Reading an antibody interface on the ribonuclease P protein

The surface this antibody covers is built from strands, flanked by helices and loops, and mixes hydrophobic side chains with several arginines. It belongs to the protein component of ribonuclease P from Carboxylicivirga.

The target sequence is: MEQQRFTFKKQERLCSRDTIQSLFDKGQSFVKYPFRVTYMELDKNEKADAQILVSVSKRRFKRAYKRNRLKRLIREAYRLNKHQLTDELKERNVKLAIAFIYLPTEILDYTSIEKAMQKALKRVGKEALSDG

The starting antibody Fv is: VH: QVQLVQSGAEVKKPGASVKVSCKASGYLFVGRFIHWVRQAPGQGLEWMGRIDPVIDIIKYAPRLQDRVTMTRDTSTSTVYMELSSLRSEDTAVYYCARGPGGDMDSLLYWGQGTTVTVSS VL: DVVMTQSPLSLPVTLGQPASISCKSSQSVLNSFGTNLFNWFQQRPGQSPRRLIYEASNRDSGVPDRFSGSGSGTDFTLKISRVEAEDVGVYYCMQHRLMPFTFGQGTRLEIK

Predicted structure:
């Protein structure tokens, strides 16, 4: 039995160009401020239960170190809170691609980012794993 | 409250272009897709495409993709639809529309419409 | 393209009587998560379209409960239990599962 881990492995990063294009073409989207969230089912053969992409606009954050810091904050919030979603995905044999698109022009504090991540993940689970 | 306010009516000759604006207010502009839908006189509704103002991804209806261009200006919360090489069958009311935050393609909010008349 | 076929195209109805509009899609509009990406719209004369029903069966806020939507996959129905004078207009179904998004031809509801 694997114990719960708060790691964020390479296979959990959405990197496939074709998959990313499909995600933005066909994925379902909702807003949970500060995120626009887009998600799509993946092939059941994918290794990770969820693969995520974090997007931060170059137009809004011109300096790369600011974009990279913001991406790290968002990934940390995901890493610490993902199990509420990924455990259900594993149980139901569902694989997802998920994009988190950061909407604000300023860097919000970690507490705000984490609370929003928790709510976004709960909503993804509710919509992607609905019995109806 | 969410509002989508469009530019005024246009009369154009065949071969010209038209650019219709849609100014959004009452929500975070970059957080939602904006769609364009047109309706020719006495006919149904035709989806023309959508623009994602946050990541600049645009999807055009294939039938129009060679003639339609969508752009946005986030500083004014405005999207634009430009239709080139106009024909008489492009005479229509042009609408911008937006889905709710929970379903961004389902067209809950509509602009008032912009009448474009193409006549010789 | 997904073809959305409405019937009837013209629907004269006596006030207080029920009305029913069918919409059939050439392909399923049910997504992989079990949601029908399907709406009903009402367009009153001289007005922009108004969404009535989303996800095939959910009424929007402010839509009277005499309107109901049903169906799944390829076959959908909009019902009005008792038609009122304010219901006059054209009704459109729409799918947004597959691009390009497409509408039915419209059903003109009018009072006899």
């Amino acid at each position: 039995m694997e114990q719960q881990r708060f790691t964020f492995k390479k296979q959990e990063r959405l990197c496939s160009r074709d998959t990313i294009q499909s995600l933005f073409d066909k994925g379902q989207s909702f807003v949970k401020y500060p995120f626009r969230v887009t998600y799509m089912e993946l092939d059941k053969n994918e290794k990770a239960d969820a693969q995520i992409l974090v997007s931060v606009s170059k137009r809004r954050f011109k300096r790369a170190y600011k974009r990279n810091r913001l991406k790290r904050l968002i990934r940390e919030a995901y890493r610490l809170n993902k199990h509420q979603l990924t455990d259900e995905l594993k149980e139901r044999n569902v694989k997802l691609a998920i994009a988190f698109i950061y909407l604000p022009t300023e860097i919000l504090d970690y507490t705000s980012i984490e609370k929003a991540m928790q709510k976004a993940l709960k909503r993804v689970g509710k919509e992607a794993l609905s019995d109806g | 409250q969410v509002q989508l306010v469009q530019s005024g009516a246009e009369v154009k000759k065949p071969g010209a272009s038209v650019k219709v604006s849609c100014k959004a207010s009452g929500y975070l502009f970059v957080g939602r897709f904006i769609h364009w839908v047109r309706q020719a006189p006495g006919q149904g509704l035709e989806w023309m495409g959508r623009i994602d103002p946050v990541i600049d991804i645009i999807k055009y209806a294939p039938r129009l993709q060679d003639r339609v261009t969508m752009t946005r200006d986030t500083s004014t919360s405005t999207v634009y639809m430009e239709l080139s090489s106009l024909r008489s069958e492009d005479t229509a009311v042009y609408y911008c529309a937006r889905g709710p935050g929970g379903d961004m393609d389902s067209l809950l909010y509509w602009g008032q419409g912009t009448t474009v008349t193409v006549s010789s | 393209d997904v073809v959305m076929t409405q019937s009837p195209l013209s629907l004269p109805v006596t006030l207080g009587q029920p009305a029913s509009i069918s919409c059939k899609s050439s392909q399923s509009v049910l997504n992989s998560f079990g949601t029908n990406l399907f709406n009903w719209f009402q367009q009153r004369p001289g007005q922009s379209p108004r969404r009535l029903i989303y996800e095939a069966s959910n009424r929007d806020s402010g839509v009277p409960d005499r309107f109901s939507g049903s169906g799944s996959g390829t076959d959908f129905t909009l019902k009005i239990s008792r038609v009122e004078a304010e219901d006059v207009g054209v009704y459109y179904c729409m799918q947004h599962r597959l691009m390009p998004f497409t509408f039915g031809q419209g059903t003109r509801l009018e009072i006899k």

All structures and outcomes here are computed, not measured. Numbering is sequential along each chain. Each mutant is compared with the parent, meaning the best design so far.

Does the target get a stronger partner from L to F at heavy position 28, M to L at heavy 104 and S to R at light 32? No, a far weaker one is predicted. In the parent, heavy L28 rests against target Y33 and L103, heavy M104 against target S29, F30 and R36, and light S32 hydrogen-bonds to target E41. The mutant cannot be placed reliably, so contacts cannot identify the harmful change.

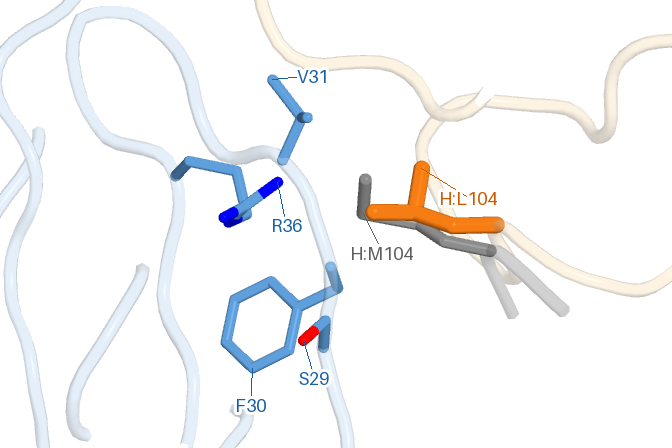
M to L at heavy 104 beside target S29, F30, V31 and R36, with the old side chain gray, the new orange and the target blue. Here and below, any dashes link polar atoms that lie close in one sampled model; the description keeps to bonds found in a majority of the models.

How is the favorability of binding affected by R to Y at heavy 32 and G to E at heavy 101? It is predicted to rise sharply, and this mutant becomes the parent. The tyrosine keeps the arginine's contact with target V31, while the glutamate hydrogen-bonds to that valine's backbone and forms a salt bridge with target R123. Less positive charge may suit this arginine-rich surface, but neither change can be credited alone.

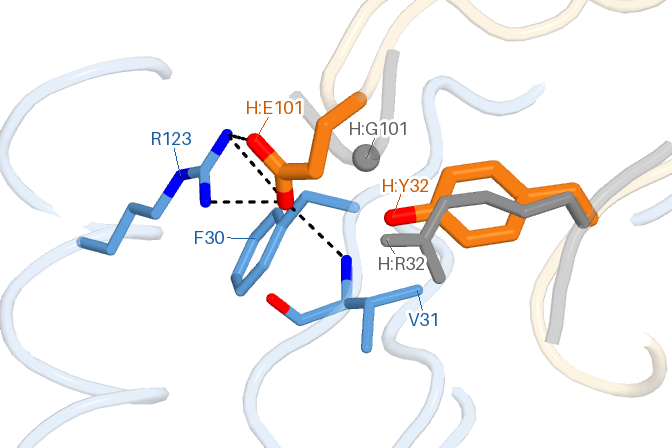
G to E at heavy 101 and R to Y at heavy 32, with target F30, V31 and R123.

Will V to W at heavy 54 let the antibody engage more strongly? No, far less strongly in the model. Valine touches target R60 and L103, and tryptophan also reaches S57, I101 and Y102. However, hydrogen bonds from heavy V30 to target R36 and from heavy R50 to target F24 disappear, suggesting that the bulky ring displaces its neighbors.

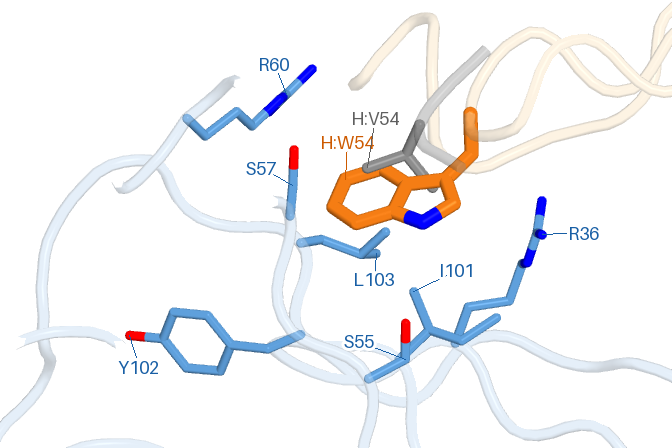
V to W at heavy 54, with target S57, R60, I101, Y102 and L103.

What is the net effect of Y to N at heavy 32 with F to M at light 33? A large loss in predicted binding. Two aromatic rings go: one lay against target V31, the other among target Y39, M40, E41, L96 and A128. Without a trustworthy model of this complex, their shares of the loss are unclear.

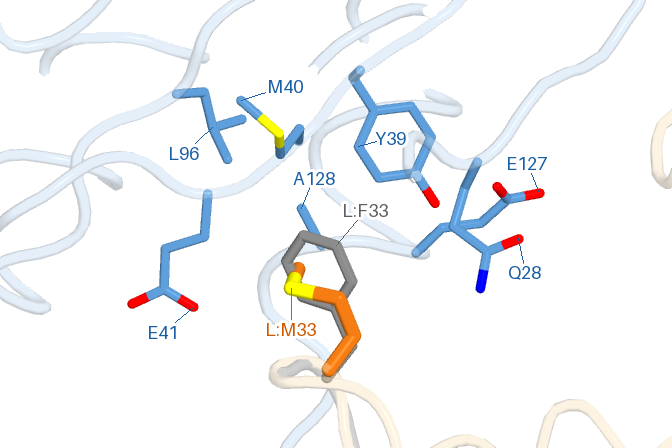
F to M at light 33, with target Y39, M40, E41, L96 and A128.

In which direction do G to A at heavy 31, V to I at heavy 54 and I to L at heavy 55 push binding? Upward, by prediction, and all three are carried forward. The alanine takes over from heavy V30 a backbone hydrogen bond to target R36 and a contact with target L103. Heavy I54 adds target I101 to its contacts, while heavy L55 stays against target F24 and I101. Together they may fill this hydrophobic patch more snugly.

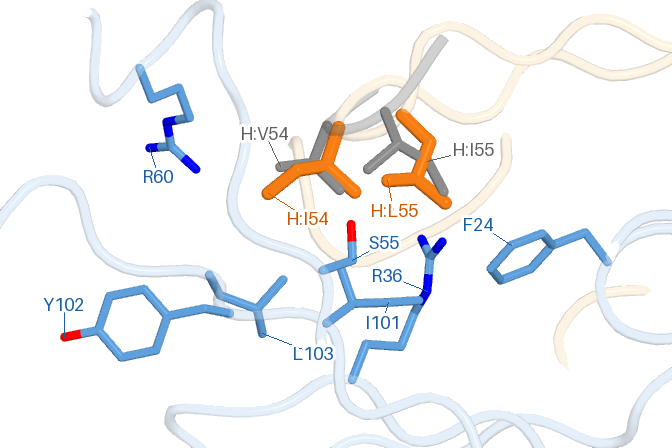
V to I at heavy 54 and I to L at heavy 55, with target F24, R60, I101 and L103.

True or false: with G to N at heavy 102, the antibody no longer binds as well as the parent? False; it is expected to bind about as well. Either residue only grazes target S29, F30 and R123, so the added amide seems to find no partner. The parent keeps glycine.

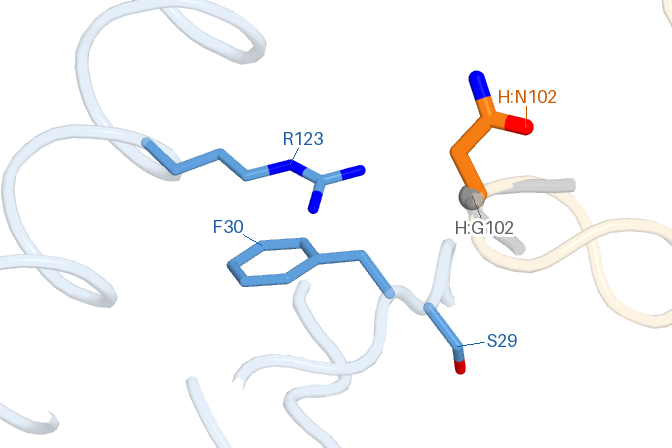
G to N at heavy 102, with target S29, F30 and R123.

Can you tell whether I to L at heavy 54 gives the target a stronger partner? It gives a weaker one, in the prediction. Leucine touches target R36 in place of R60, I101 and L103. Heavy L55 also loses its hydrophobic contacts, and heavy D56 its salt bridge with target R59. Since the side chains are the same size, isoleucine's branching near the backbone probably fits better.

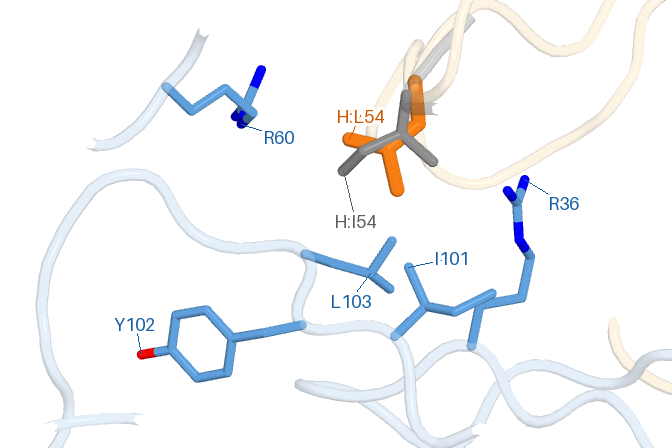
I to L at heavy 54, with target R36, R60, I101 and L103.

How does M to L at heavy 104, on its own, affect the favorability of binding? The computed favorability goes up, making this the new parent. Leucine keeps methionine's contacts with target S29, F30 and R36 and adds V31. Backbone hydrogen bonds now join heavy L104 to target S29 and heavy E101 to target V31, although the salt bridge to target R123 is lost. The branched side chain may seat the loop better along the strand. The first mutant's loss therefore probably came from its other changes or its different parent.

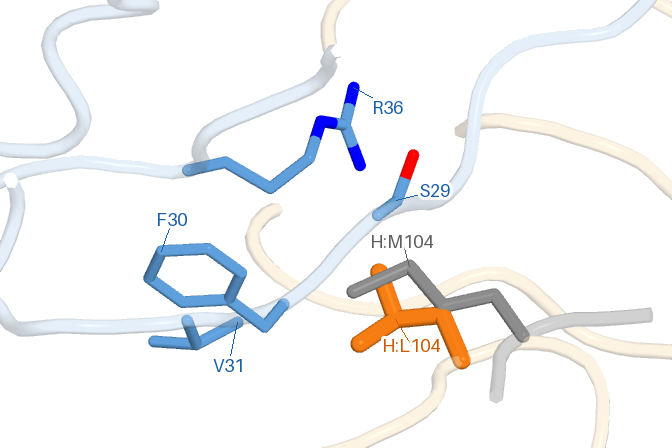
M to L at heavy 104, with target S29, F30, V31 and R36.

Will Y to M at heavy 32 and F to N at light 33 make the antibody engage more strongly? No, the modelled binding is far weaker. Methionine still touches target V31, but asparagine abandons the ring's pocket around target Y39 and L96 and hydrogen-bonds to the backbone of target E127. The emptied pocket is a likely cause, though the changes are not separated.

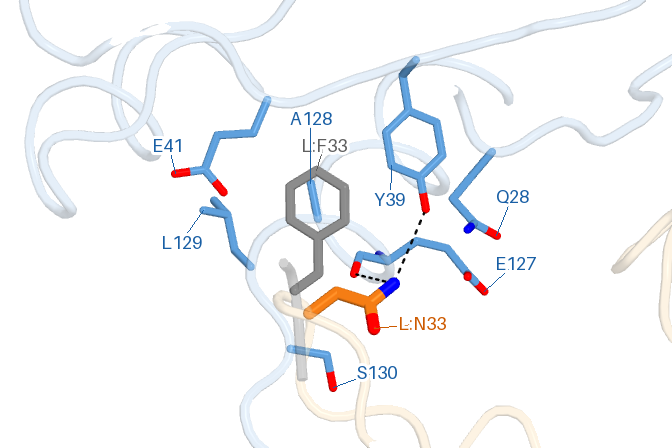
F to N at light 33, with target Y39, E41, E127 and A128.

What is the net effect of F to Y at heavy 33, I to V at heavy 54 and F to D at light 33? A large net loss in predicted binding. The tyrosine hydrogen-bonds to target S29, and the valine retains only target I101. The aspartate lies by target E127 and A128, its backbone bonded to target S130. The new polar contacts apparently cannot repay the lost packing.

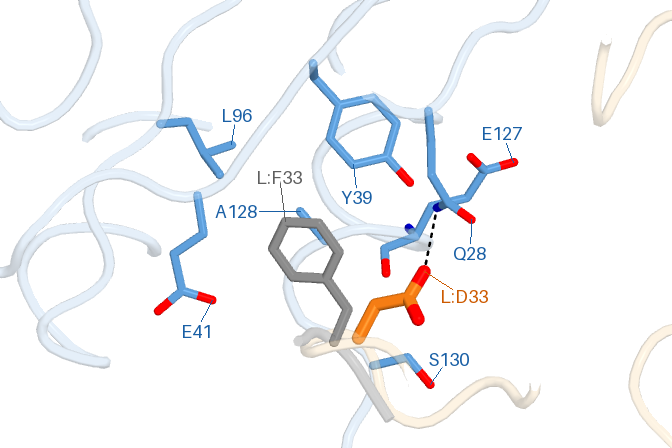
F to D at light 33, with target Y39, L96, E127, A128 and S130.

Which way do L to F at heavy 104 and F to Q at light 33 push binding? Steeply downward, according to the model. Heavy F104 loses the contact with target V31 and the backbone bond to target S29, while light Q33 merely brushes the target. Heavy E101 regains its salt bridge with target R123, which evidently does not compensate.

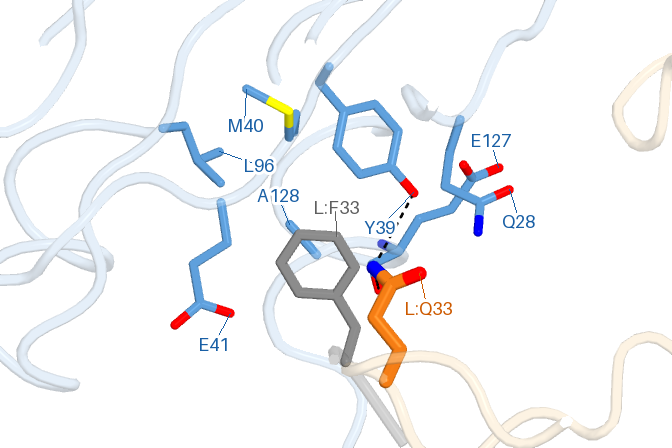
F to Q at light 33, with target Y39, M40, E41, L96 and A128.

True or false: E to R at heavy 101 leaves the antibody binding less well than the parent? False; predicted binding is about the same, and the parent stays. Arginine keeps both the backbone hydrogen bond and the packing with target V31, despite sitting near the positive target K32. Charge seems to matter little at this position.

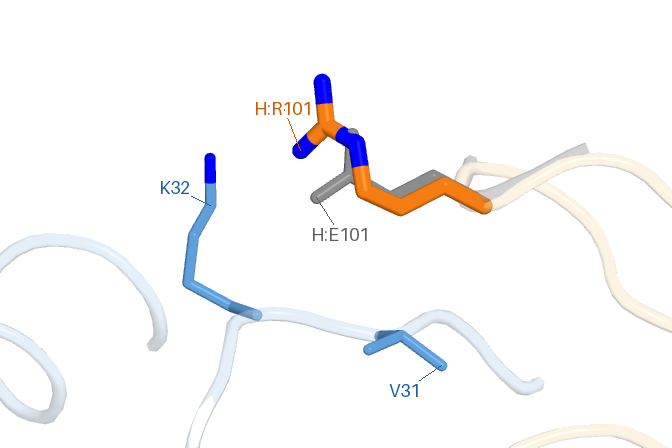
E to R at heavy 101, with target V31 and K32.

Do R to F at heavy 50 and F to K at light 33 give the target a stronger partner? No, a far weaker one is expected. Heavy R50 only skimmed target F24, and its replacement finds no lasting contact. The lysine touches target A128 and bonds to the backbone of target E127 but misses the rest of the pocket, while heavy L104 loses part of its hold on the strand. Suspicion again falls on the missing light-chain ring.

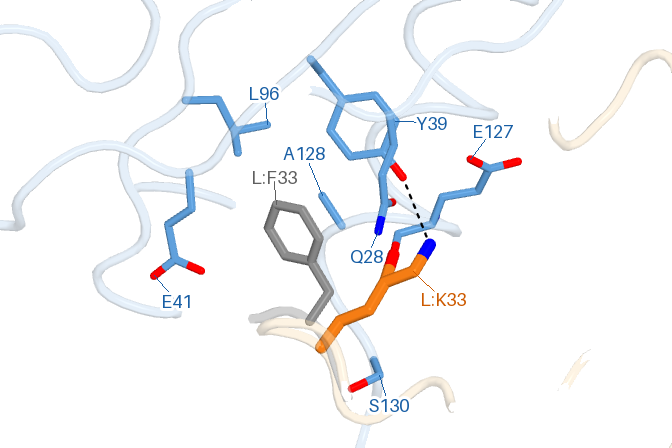
F to K at light 33, with target Y39, L96, E127 and A128.

How does E to G at heavy 101 affect the favorability of binding? It is essentially unaffected in the prediction, so the parent keeps glutamate. Glycine preserves the backbone bond to target V31 without any side chain. This hints that tyrosine at heavy 32 drove the earlier paired gain, although the parent has changed since then.

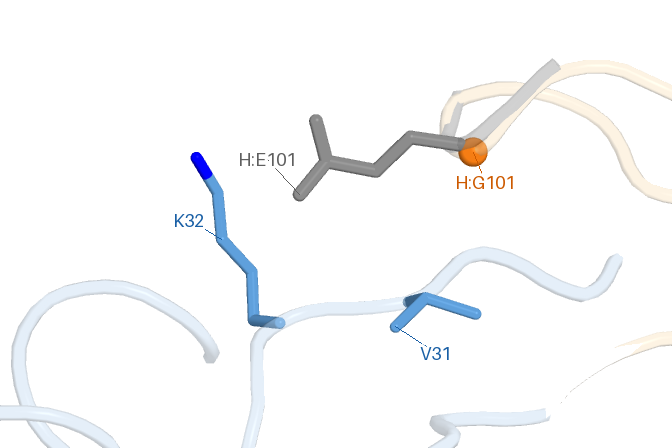
E to G at heavy 101, with target V31 and K32.

The best design overall is the mutant made by M to L at heavy 104 alone, and it is predicted to bind far better than the start. It carries heavy A31, Y32, I54, L55, E101 and L104, with the light chain unchanged.

Its sequence is: VH: QVQLVQSGAEVKKPGASVKVSCKASGYLFVAYFIHWVRQAPGQGLEWMGRIDPILDIIKYAPRLQDRVTMTRDTSTSTVYMELSSLRSEDTAVYYCARGPEGDLDSLLYWGQGTTVTVSS VL: DVVMTQSPLSLPVTLGQPASISCKSSQSVLNSFGTNLFNWFQQRPGQSPRRLIYEASNRDSGVPDRFSGSGSGTDFTLKISRVEAEDVGVYYCMQHRLMPFTFGQGTRLEIK

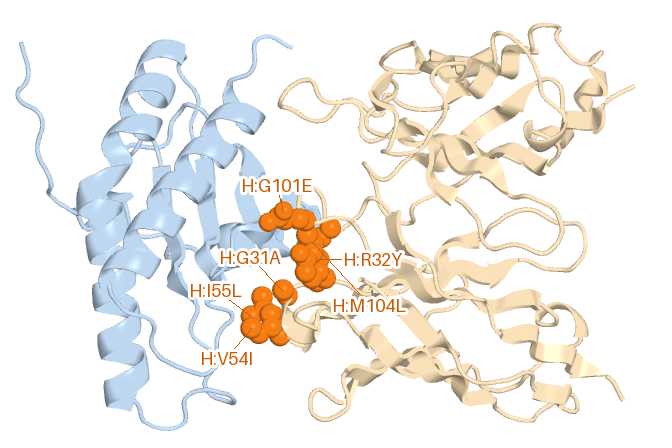
The whole final complex, with the target pale blue, the antibody pale orange and side chains that differ from the start as orange spheres.

The predictions favor well-fitted hydrophobic side chains in three places. Isoleucine at heavy 54, with leucine at heavy 55, covers target F24, I101 and L103. Leucine at heavy 104 and tyrosine at heavy 32 lie along target S29 to V31, supported by backbone hydrogen bonds. Phenylalanine at light 33 fills the pocket by target Y39 and L96. Salt bridges from heavy D52, D56 and K59 to target R36, R59 and D25, respectively, accompany these contacts but were never varied.

Heavy 101 and 102 appear tolerant of the changes tried. The predictions argue against tryptophan or leucine at heavy 54, and against giving up the ring at light 33: every mutant lacking it fares far worse, though each also carries another change.